A tyrosine beside a stretch of hydrophobic strands marked the binding site on the target, an outer membrane protein beta-barrel domain-containing protein from Betaproteobacteria. The binder was a 63-residue minibinder with two helices joined by a loop.

Target sequence: MLRHTARHLALSLSLATAAALLAPQAAAQGIGVRAGTNGVGGDIGWDVMPTLKARLGYSAGKTNFTVDDTSINYDGKLKLSQPALFLDFTPLGPFRITAGVIGGSSKVQVTGKPSGGNYVINGVTYSAAQIGTVTGELRAKNSVSPYLGVGYGNVSGLGVNFYIDLGVQATGGANATVNASCGSLSATDCTTLRSNLNAEAARLASRNSLKYYPIASIGLTVGF

Starting binder: MSKEEKEELEREFAEIMIRFYRLLVKLFINDDDPDEDEIDEEFREIAEKMIEIVKKVAEEEKQ

Computed backbone of the complex, before any changes:
Amino acid sequence: MLRHTARHLALSLSLATAAALLAPQAAAQGIGVRAGTNGVGGDIGWDVMPTLKARLGYSAGKTNFTVDDTSINYDGKLKLSQPALFLDFTPLGPFRITAGVIGGSSKVQVTGKPSGGNYVINGVTYSAAQIGTVTGELRAKNSVSPYLGVGYGNVSGLGVNFYIDLGVQATGGANATVNASCGSLSATDCTTLRSNLNAEAARLASRNSLKYYPIASIGLTVGF
Amino acid sequence: MSKEEKEELEREFAEIMIRFYRLLVKLFINDDDPDEDEIDEEFREIAEKMIEIVKKVAEEEKQ
């Protein structure tokens, strides 16, 4: 249902508007690099106020992984391309609360081969040979999503600064699409298999745990 | 900013840190699948509190 997507979009627009209204008063006061669960990237930052900093950044990455199961072996890829705006609030020493918006794309691509035997997909039985290679994609529903996090260390200031971020991105859930090579199936039966695969994937993608993506990252900034 | 305003800001900051810690525990550490509406509401409330604090600080700076 669109309720959660609309609420996250509205919150993302509110956060982006707040950041934009506060950002244009000063030249960038530093540049940085970061690495973490949302990839590797860089940012520019500036002090809005002594306790409030802003960062405009971009992170990208591709991570491969493999999951072995007795029935199906999976190869996966996590692909990220994420511009971001962050506001950091630091009234108590090195501790920070960060709010922001993250745009762009987040997706996981998976390829799997059934190892043999029969599989029941949306109530229909298929052999490994009939299915062939299965490819799937799990893409975050929100193309602009809010972020909340906490952190330790400085994101600005003269010289070299080190920081850690830990937070969540509210992705709004995931859209899943699945395809199969359809090994030995006719074109008509292949269309049916793909329809059944996508019905199964949609049920998996409805899980509440897919609505949030954890972000843990470290970074270095150089301020001037 | 007055002393009273600064003390209130610090209290609001501590409250947000505690609420965010609890949100993280519910999302990633507890075994229970959390109630979606409860999590969405808490996430939104934390974000709105931060926006409100940012607006207060920005208005004080203008004056």

Nothing was measured in the laboratory; all structures and effects were computed. Each step mutated the parent, the best binder up to that point, and was compared with it.

Step 1 combined M17F in helix 1, where methionine touched target I97 and V150, with V54I in helix 2, where valine touched target L22 and L52. Predicted binding was stronger, and the variant became the parent. F17 kept the old contacts and added target F95 and R96, while I54 traded L22 for F89. Larger nonpolar side chains probably covered this surface better, although neither mutation was tested alone.

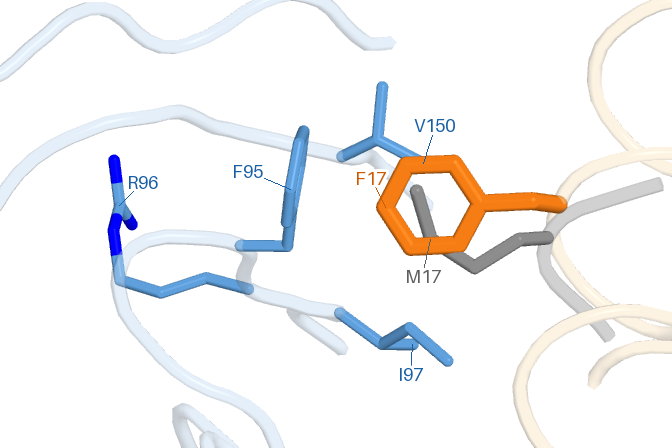
M17F near target F95, I97 and V150, with the old side chain gray, the new one orange and target residues blue. Dashes in these pictures mark polar contacts in a single prediction; the text goes by what most predictions agree on, which may be fewer bonds.

Step 2 introduced R44D in helix 2, where arginine only grazed target L11. Predicted affinity increased, and the mutation was carried forward. D44 formed a salt bridge with target R7, so the charge reversal likely replaced an unfavorable pairing with an attractive one. Binder F20 also gained target L166.

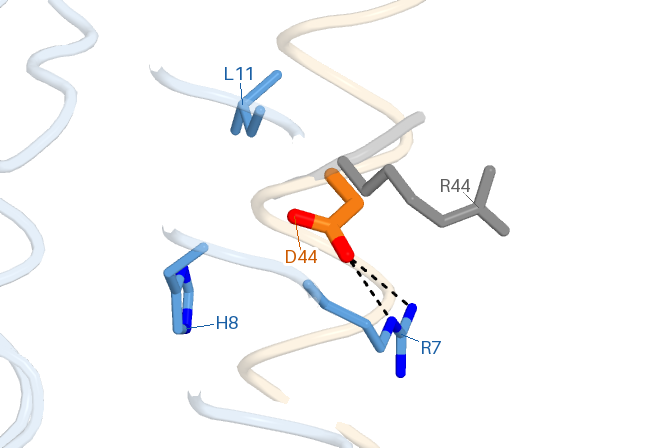
R44D with target R7, H8 and L11.

Step 3 made F28I/D33G. F28, in helix 1, lay against target V168, Y212 and P214, while loop residue D33 touched target R207 and hydrogen-bonded to the backbone of N208 and S209. The pair was predicted to destabilize the complex and was dropped. Neither replacement held a steady contact. Glycine has no side chain to accept those hydrogen bonds, a plausible cost, though the smaller side chain at 28 may have contributed.

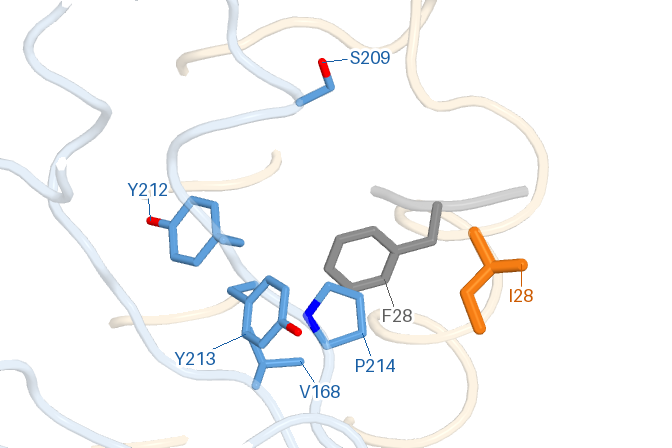
F28I with target V168, Y212 and P214.

In step 4, E36Q/A58I altered helix 2, where E36 touched target M1 and N208 and formed a salt bridge with K211, and A58 touched target M49. Predicted binding was weaker, so the parent stayed. I58 still met M49, but Q36 retained only N208. Losing the polar link to K211 may explain part of the decline.

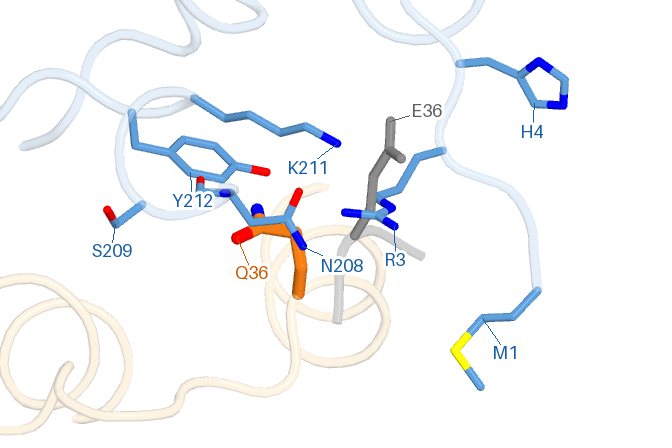
E36Q with target M1, N208 and K211.

F13L/P34H/I53Y followed in step 5. Binder F13 spanned target F89, P91, L92 and F95 through I97; P34 touched target S209 and made a backbone hydrogen bond to N208; I53 touched target F89. Predicted affinity fell sharply, and the set was discarded. L13 reached only P91, H34 brushed N208, and Y53 had no stable partner. Leucine probably could not replace the broad aromatic ring, but all three positions lost contacts.

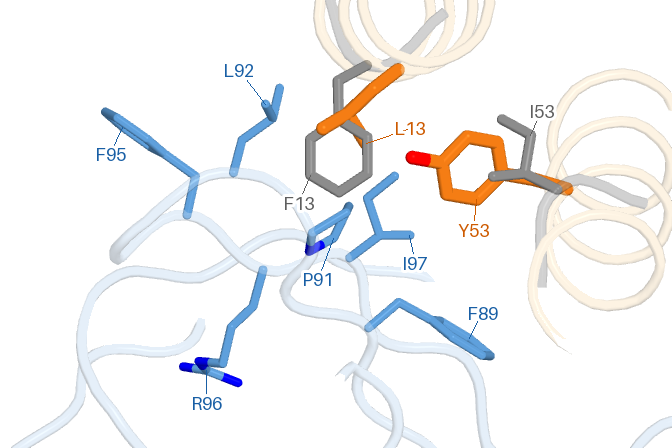
F13L and I53Y with target F89, P91, F95 and I97.

Step 6 tested E5Q/L27I/E61L. Binder E5 had no steady partner, L27 touched target S209 and Y212, and E61, near the end of helix 2, touched target M49 and P50 and hydrogen-bonded to T51. Predicted binding was much weaker, and the parent was kept. Q5 remained unengaged, I27 held only Y212, and L61 lost its contacts. Leucine cannot supply the side-chain hydrogen bond, and branching at 27 may have hindered packing.

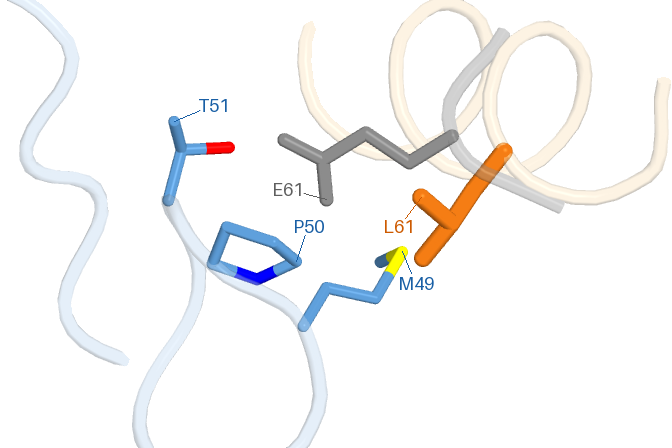
E61L with target M49, P50 and T51.

Step 7 made E36L alone, replacing the glutamate paired with target K211. The mutation was predicted to destabilize the complex and was not retained. L36 touched only target N208, suggesting that this position benefits from a polar group able to engage the lysine.

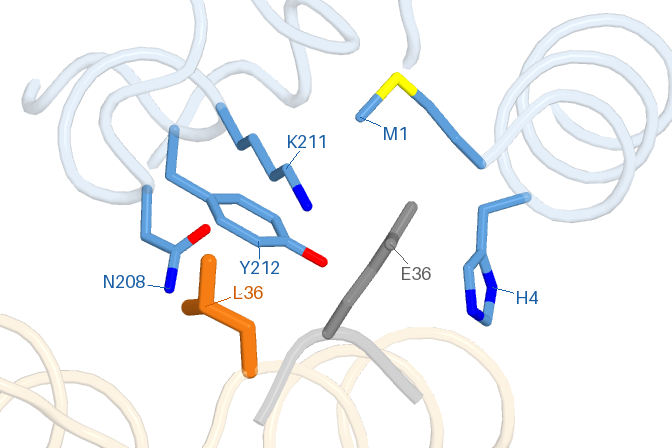
E36L with target N208 and K211.

Step 8 paired L9A in helix 1, where leucine rested on target P91 and L92, with A58L, where alanine touched target M49. Predicted affinity decreased steeply, leaving the parent in place. Neither new residue made a lasting contact. Alanine was probably too short to reach the target loop, and the bulkier residue at 58 offered no compensation.

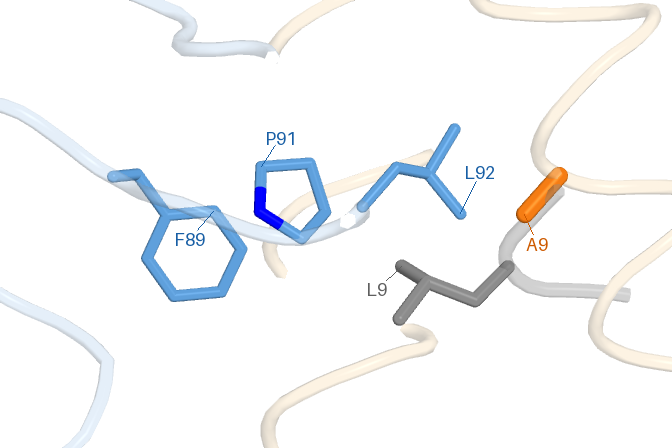
L9A with target F89, P91 and L92.

In step 9, D33G/E36Q replaced both the aspartate bonded to the backbone of target N208 and S209 and the glutamate paired with K211. Predicted binding was far weaker, and the variant was set aside. G33 only skimmed S209, while Q36 touched N208 and K211 without a salt bridge. Removing both carboxylates likely loosened this polar end of the interface.

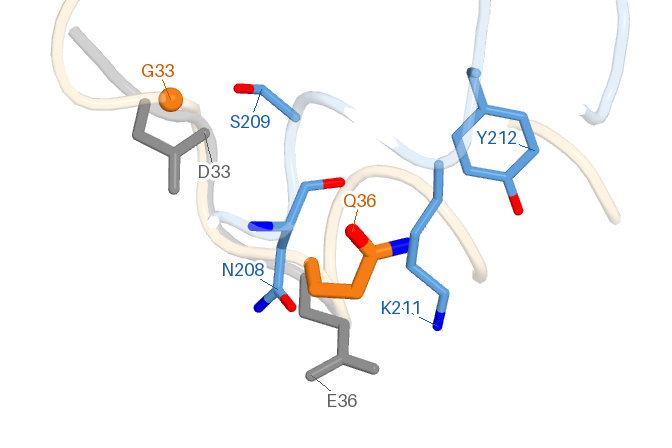
E36Q and D33G with target N208, S209 and K211, the old binder overlaid on the new pose.

Step 10 combined E36Q/F43Y/E61L. E36 paired with target K211, E61 bonded to target T51, and F43, in helix 2, nestled among target H8, P146, L148, V168, A170 and Y212. The set was predicted to destabilize the complex severely and was rejected. No reliable pose emerged, so new contacts could not be assigned. A hydroxyl at 43 might suit that largely nonpolar pocket poorly, but its effect was not isolated.

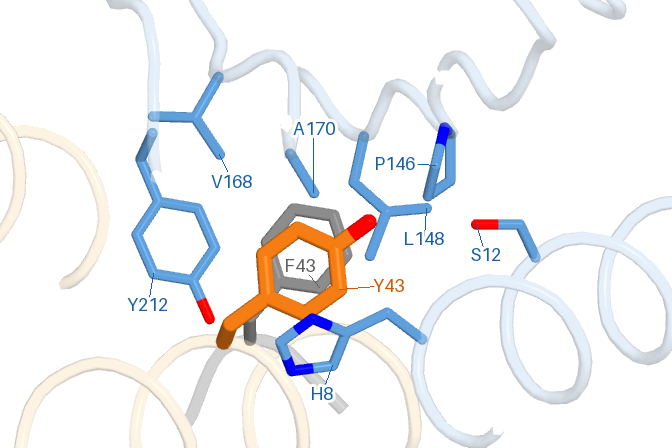
F43Y with target L148, V168, A170 and Y212.

Step 11 made L9F/D33Y/D40V. Binder L9 touched target P91 and L92, D33 bonded to the backbone of target N208 and S209, and D40 touched target H4 and hydrogen-bonded to Y212. Predicted affinity dropped greatly, and the parent stood. The variant's placement was too uncertain to read contacts from. Losing both hydrogen-bonding aspartates was a possible cause, as was added bulk at 9 or 33.

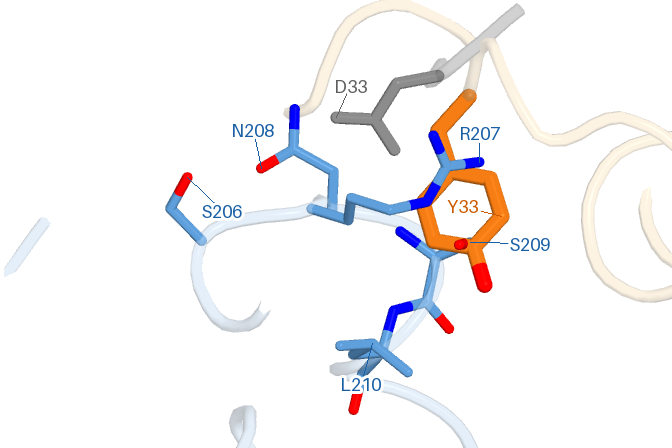
D33Y with target R207, N208 and S209, the variant overlaid on the parent's pose.

In step 12, L24D/L27N/F28L changed helix 1, where L24 touched target L166, L27 touched S209 and Y212, and F28 touched V168, Y212 and P214. Predicted binding was much weaker, so none was kept. D24 met target P214, N27 scarcely reached S209, and L28 lay against S209, Y212 and P214. A charge beside nonpolar strands and the loss of leucine packing on Y212 were both plausible penalties.

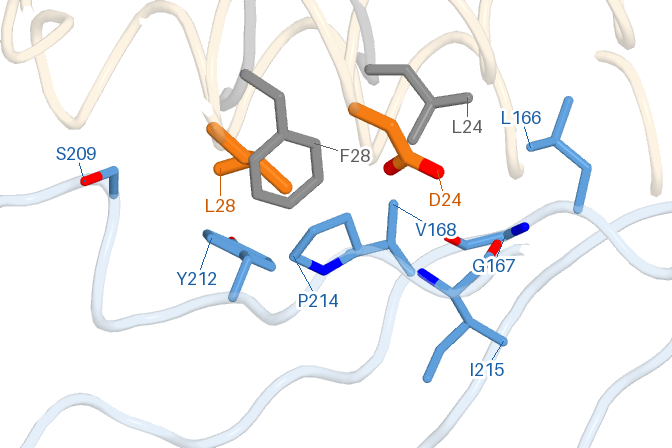
F28L and L24D with target L166, V168, Y212 and P214.

Step 13 introduced R19M/L24S in helix 1, where R19 had no steady contact and L24 touched target L166. The pair was predicted to stabilize the complex and formed the new parent. M19 remained unengaged, and S24 touched target P214. Binder F13 and I16 gained target V150, though F13 lost F89 and L92 and I16 lost I97. A small neutral residue may have let the helix resettle, but the contacts did not clearly explain the gain.

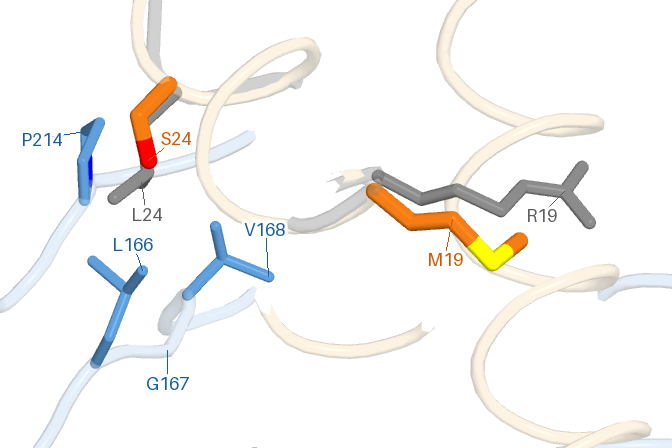
L24S and R19M with target L166 and P214, the old binder overlaid on the new pose.

Step 14 mutated the loop with D31P/P34A. D31 lightly touched target R207, while P34 touched S209 and made a backbone hydrogen bond to N208. Predicted affinity decreased, and the parent was retained. P31 gained a backbone bond to R207, but A34 kept only S209, and binder D33 lost its hold on R207 and N208. Moving the proline probably reshaped the loop.

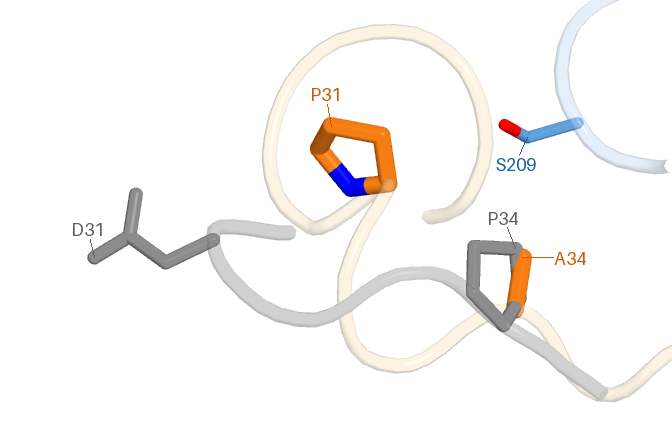
P34A and D31P with target S209.

Step 15 tested K6Y/F28M in helix 1, where K6 touched target L92 and F28 now touched target Y213 and P214. Predicted binding was essentially unchanged, and the parent stayed. Y6 kept L92 and M28 kept P214, suggesting that a ring at 28 was dispensable in this background.

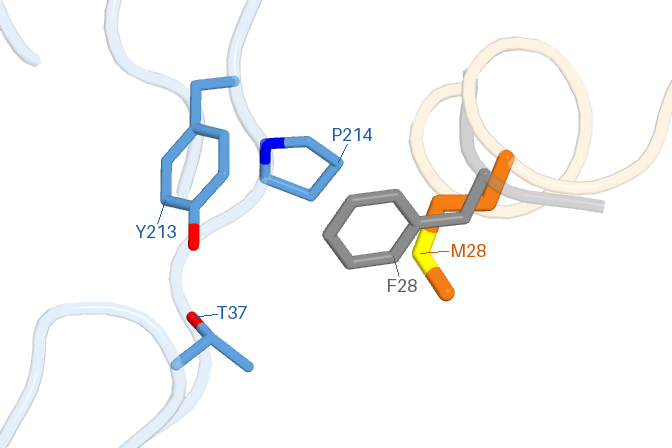
F28M with target Y213 and P214.

Step 16 combined I16L/F28I/E36Q. Binder I16 touched target V150, F28 touched Y213 and P214, and E36 touched N208 and formed a salt bridge with K211. Predicted affinity increased, and all three were carried forward. L16 added target I97, I28 kept P214, and Q36 hydrogen-bonded to K211. F28I and E36Q had appeared in weaker variants, so their effects probably depended on context. Here the lysine kept a polar partner and leucine extended the packing, though no single mutation could be credited.

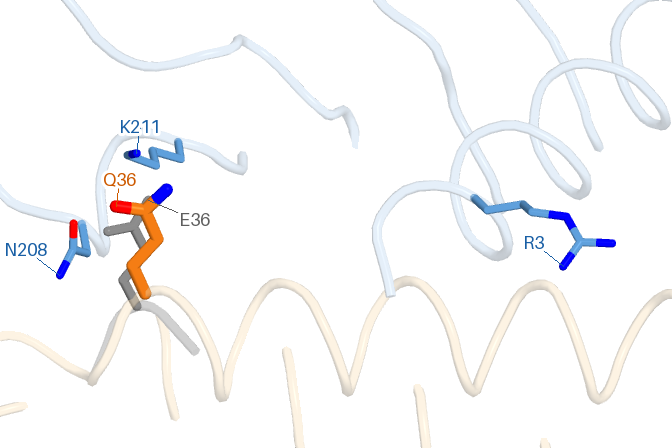
E36Q with target N208 and K211.

Step 17 made E10I/N30A/P34T. E10, in helix 1, touched target L92; in the loop, N30 hydrogen-bonded to target R207, and P34 touched S209 and bonded through its backbone to N208. Predicted binding was far weaker, and the variant was discarded. The binder shifted, with I10 touching target P91, L92 and F95, A30 barely reaching R207, and T34 disengaged. The added nonpolar contacts apparently could not offset the lost loop hydrogen bonds.

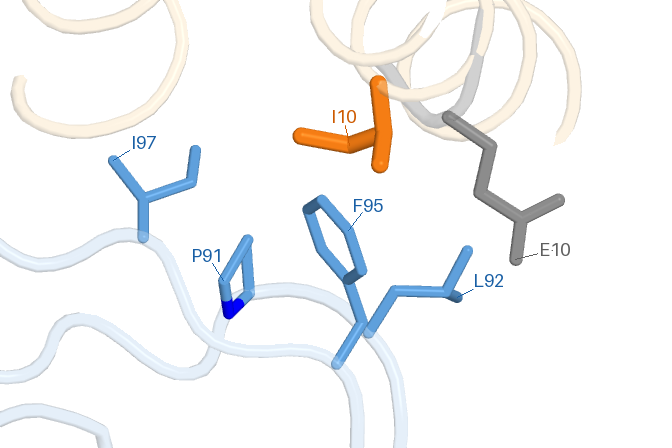
E10I with target P91, L92 and F95, the old binder overlaid on the new pose.

The best design came from step 16 and carried I16L/M17F/R19M/L24S/F28I/E36Q/R44D/V54I. Its interface was modelled with confidence, and its predicted binding was far stronger than that of the starting binder.

Final binder: MSKEEKEELEREFAELFIMFYRLSVKLIINDDDPDQDEIDEEFDEIAEKMIEIIKKVAEEEKQ

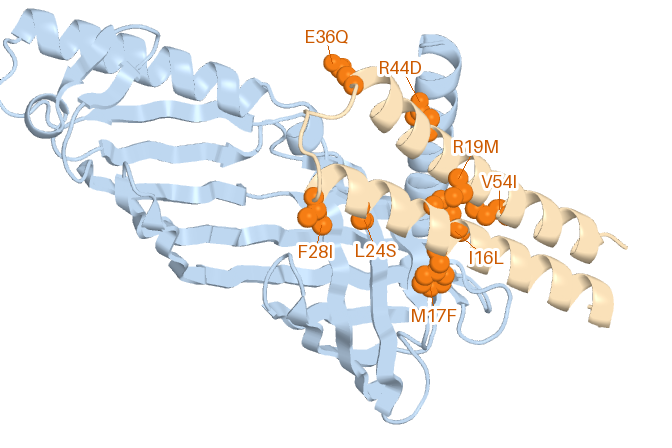
The final complex, with the target pale blue, the binder pale orange and side chains differing from the start as orange spheres.

Overall, the predictions favored broad nonpolar coverage of the target strands. Binder F13, L16 and F17 covered the area around target I97 and V150, while F20 and F43 met L148 and V168. Binder L9 reached target P91 and L92, L27 lay on Y212, and M50, I53, I54 and V57 covered I97 and F89 between them. Near target P214, serine suited position 24, and position 28 accepted several hydrophobic side chains in the later parents.

At the polar end, the predictions favored hydrogen bonds from binder N30, D33 and the P34 backbone to target R207 through S209, from D40 to Y212, and from glutamate or glutamine at 36 to K211. Aspartate was preferred to arginine at 44, although its salt bridge with target R7 was not among the final contacts. Changes to avoid, mostly inferred from combined mutations, were shrinking binder positions 9 or 13, replacing L27, D33, P34 or F43, placing a charge at 24, and putting leucine at 36 or 61.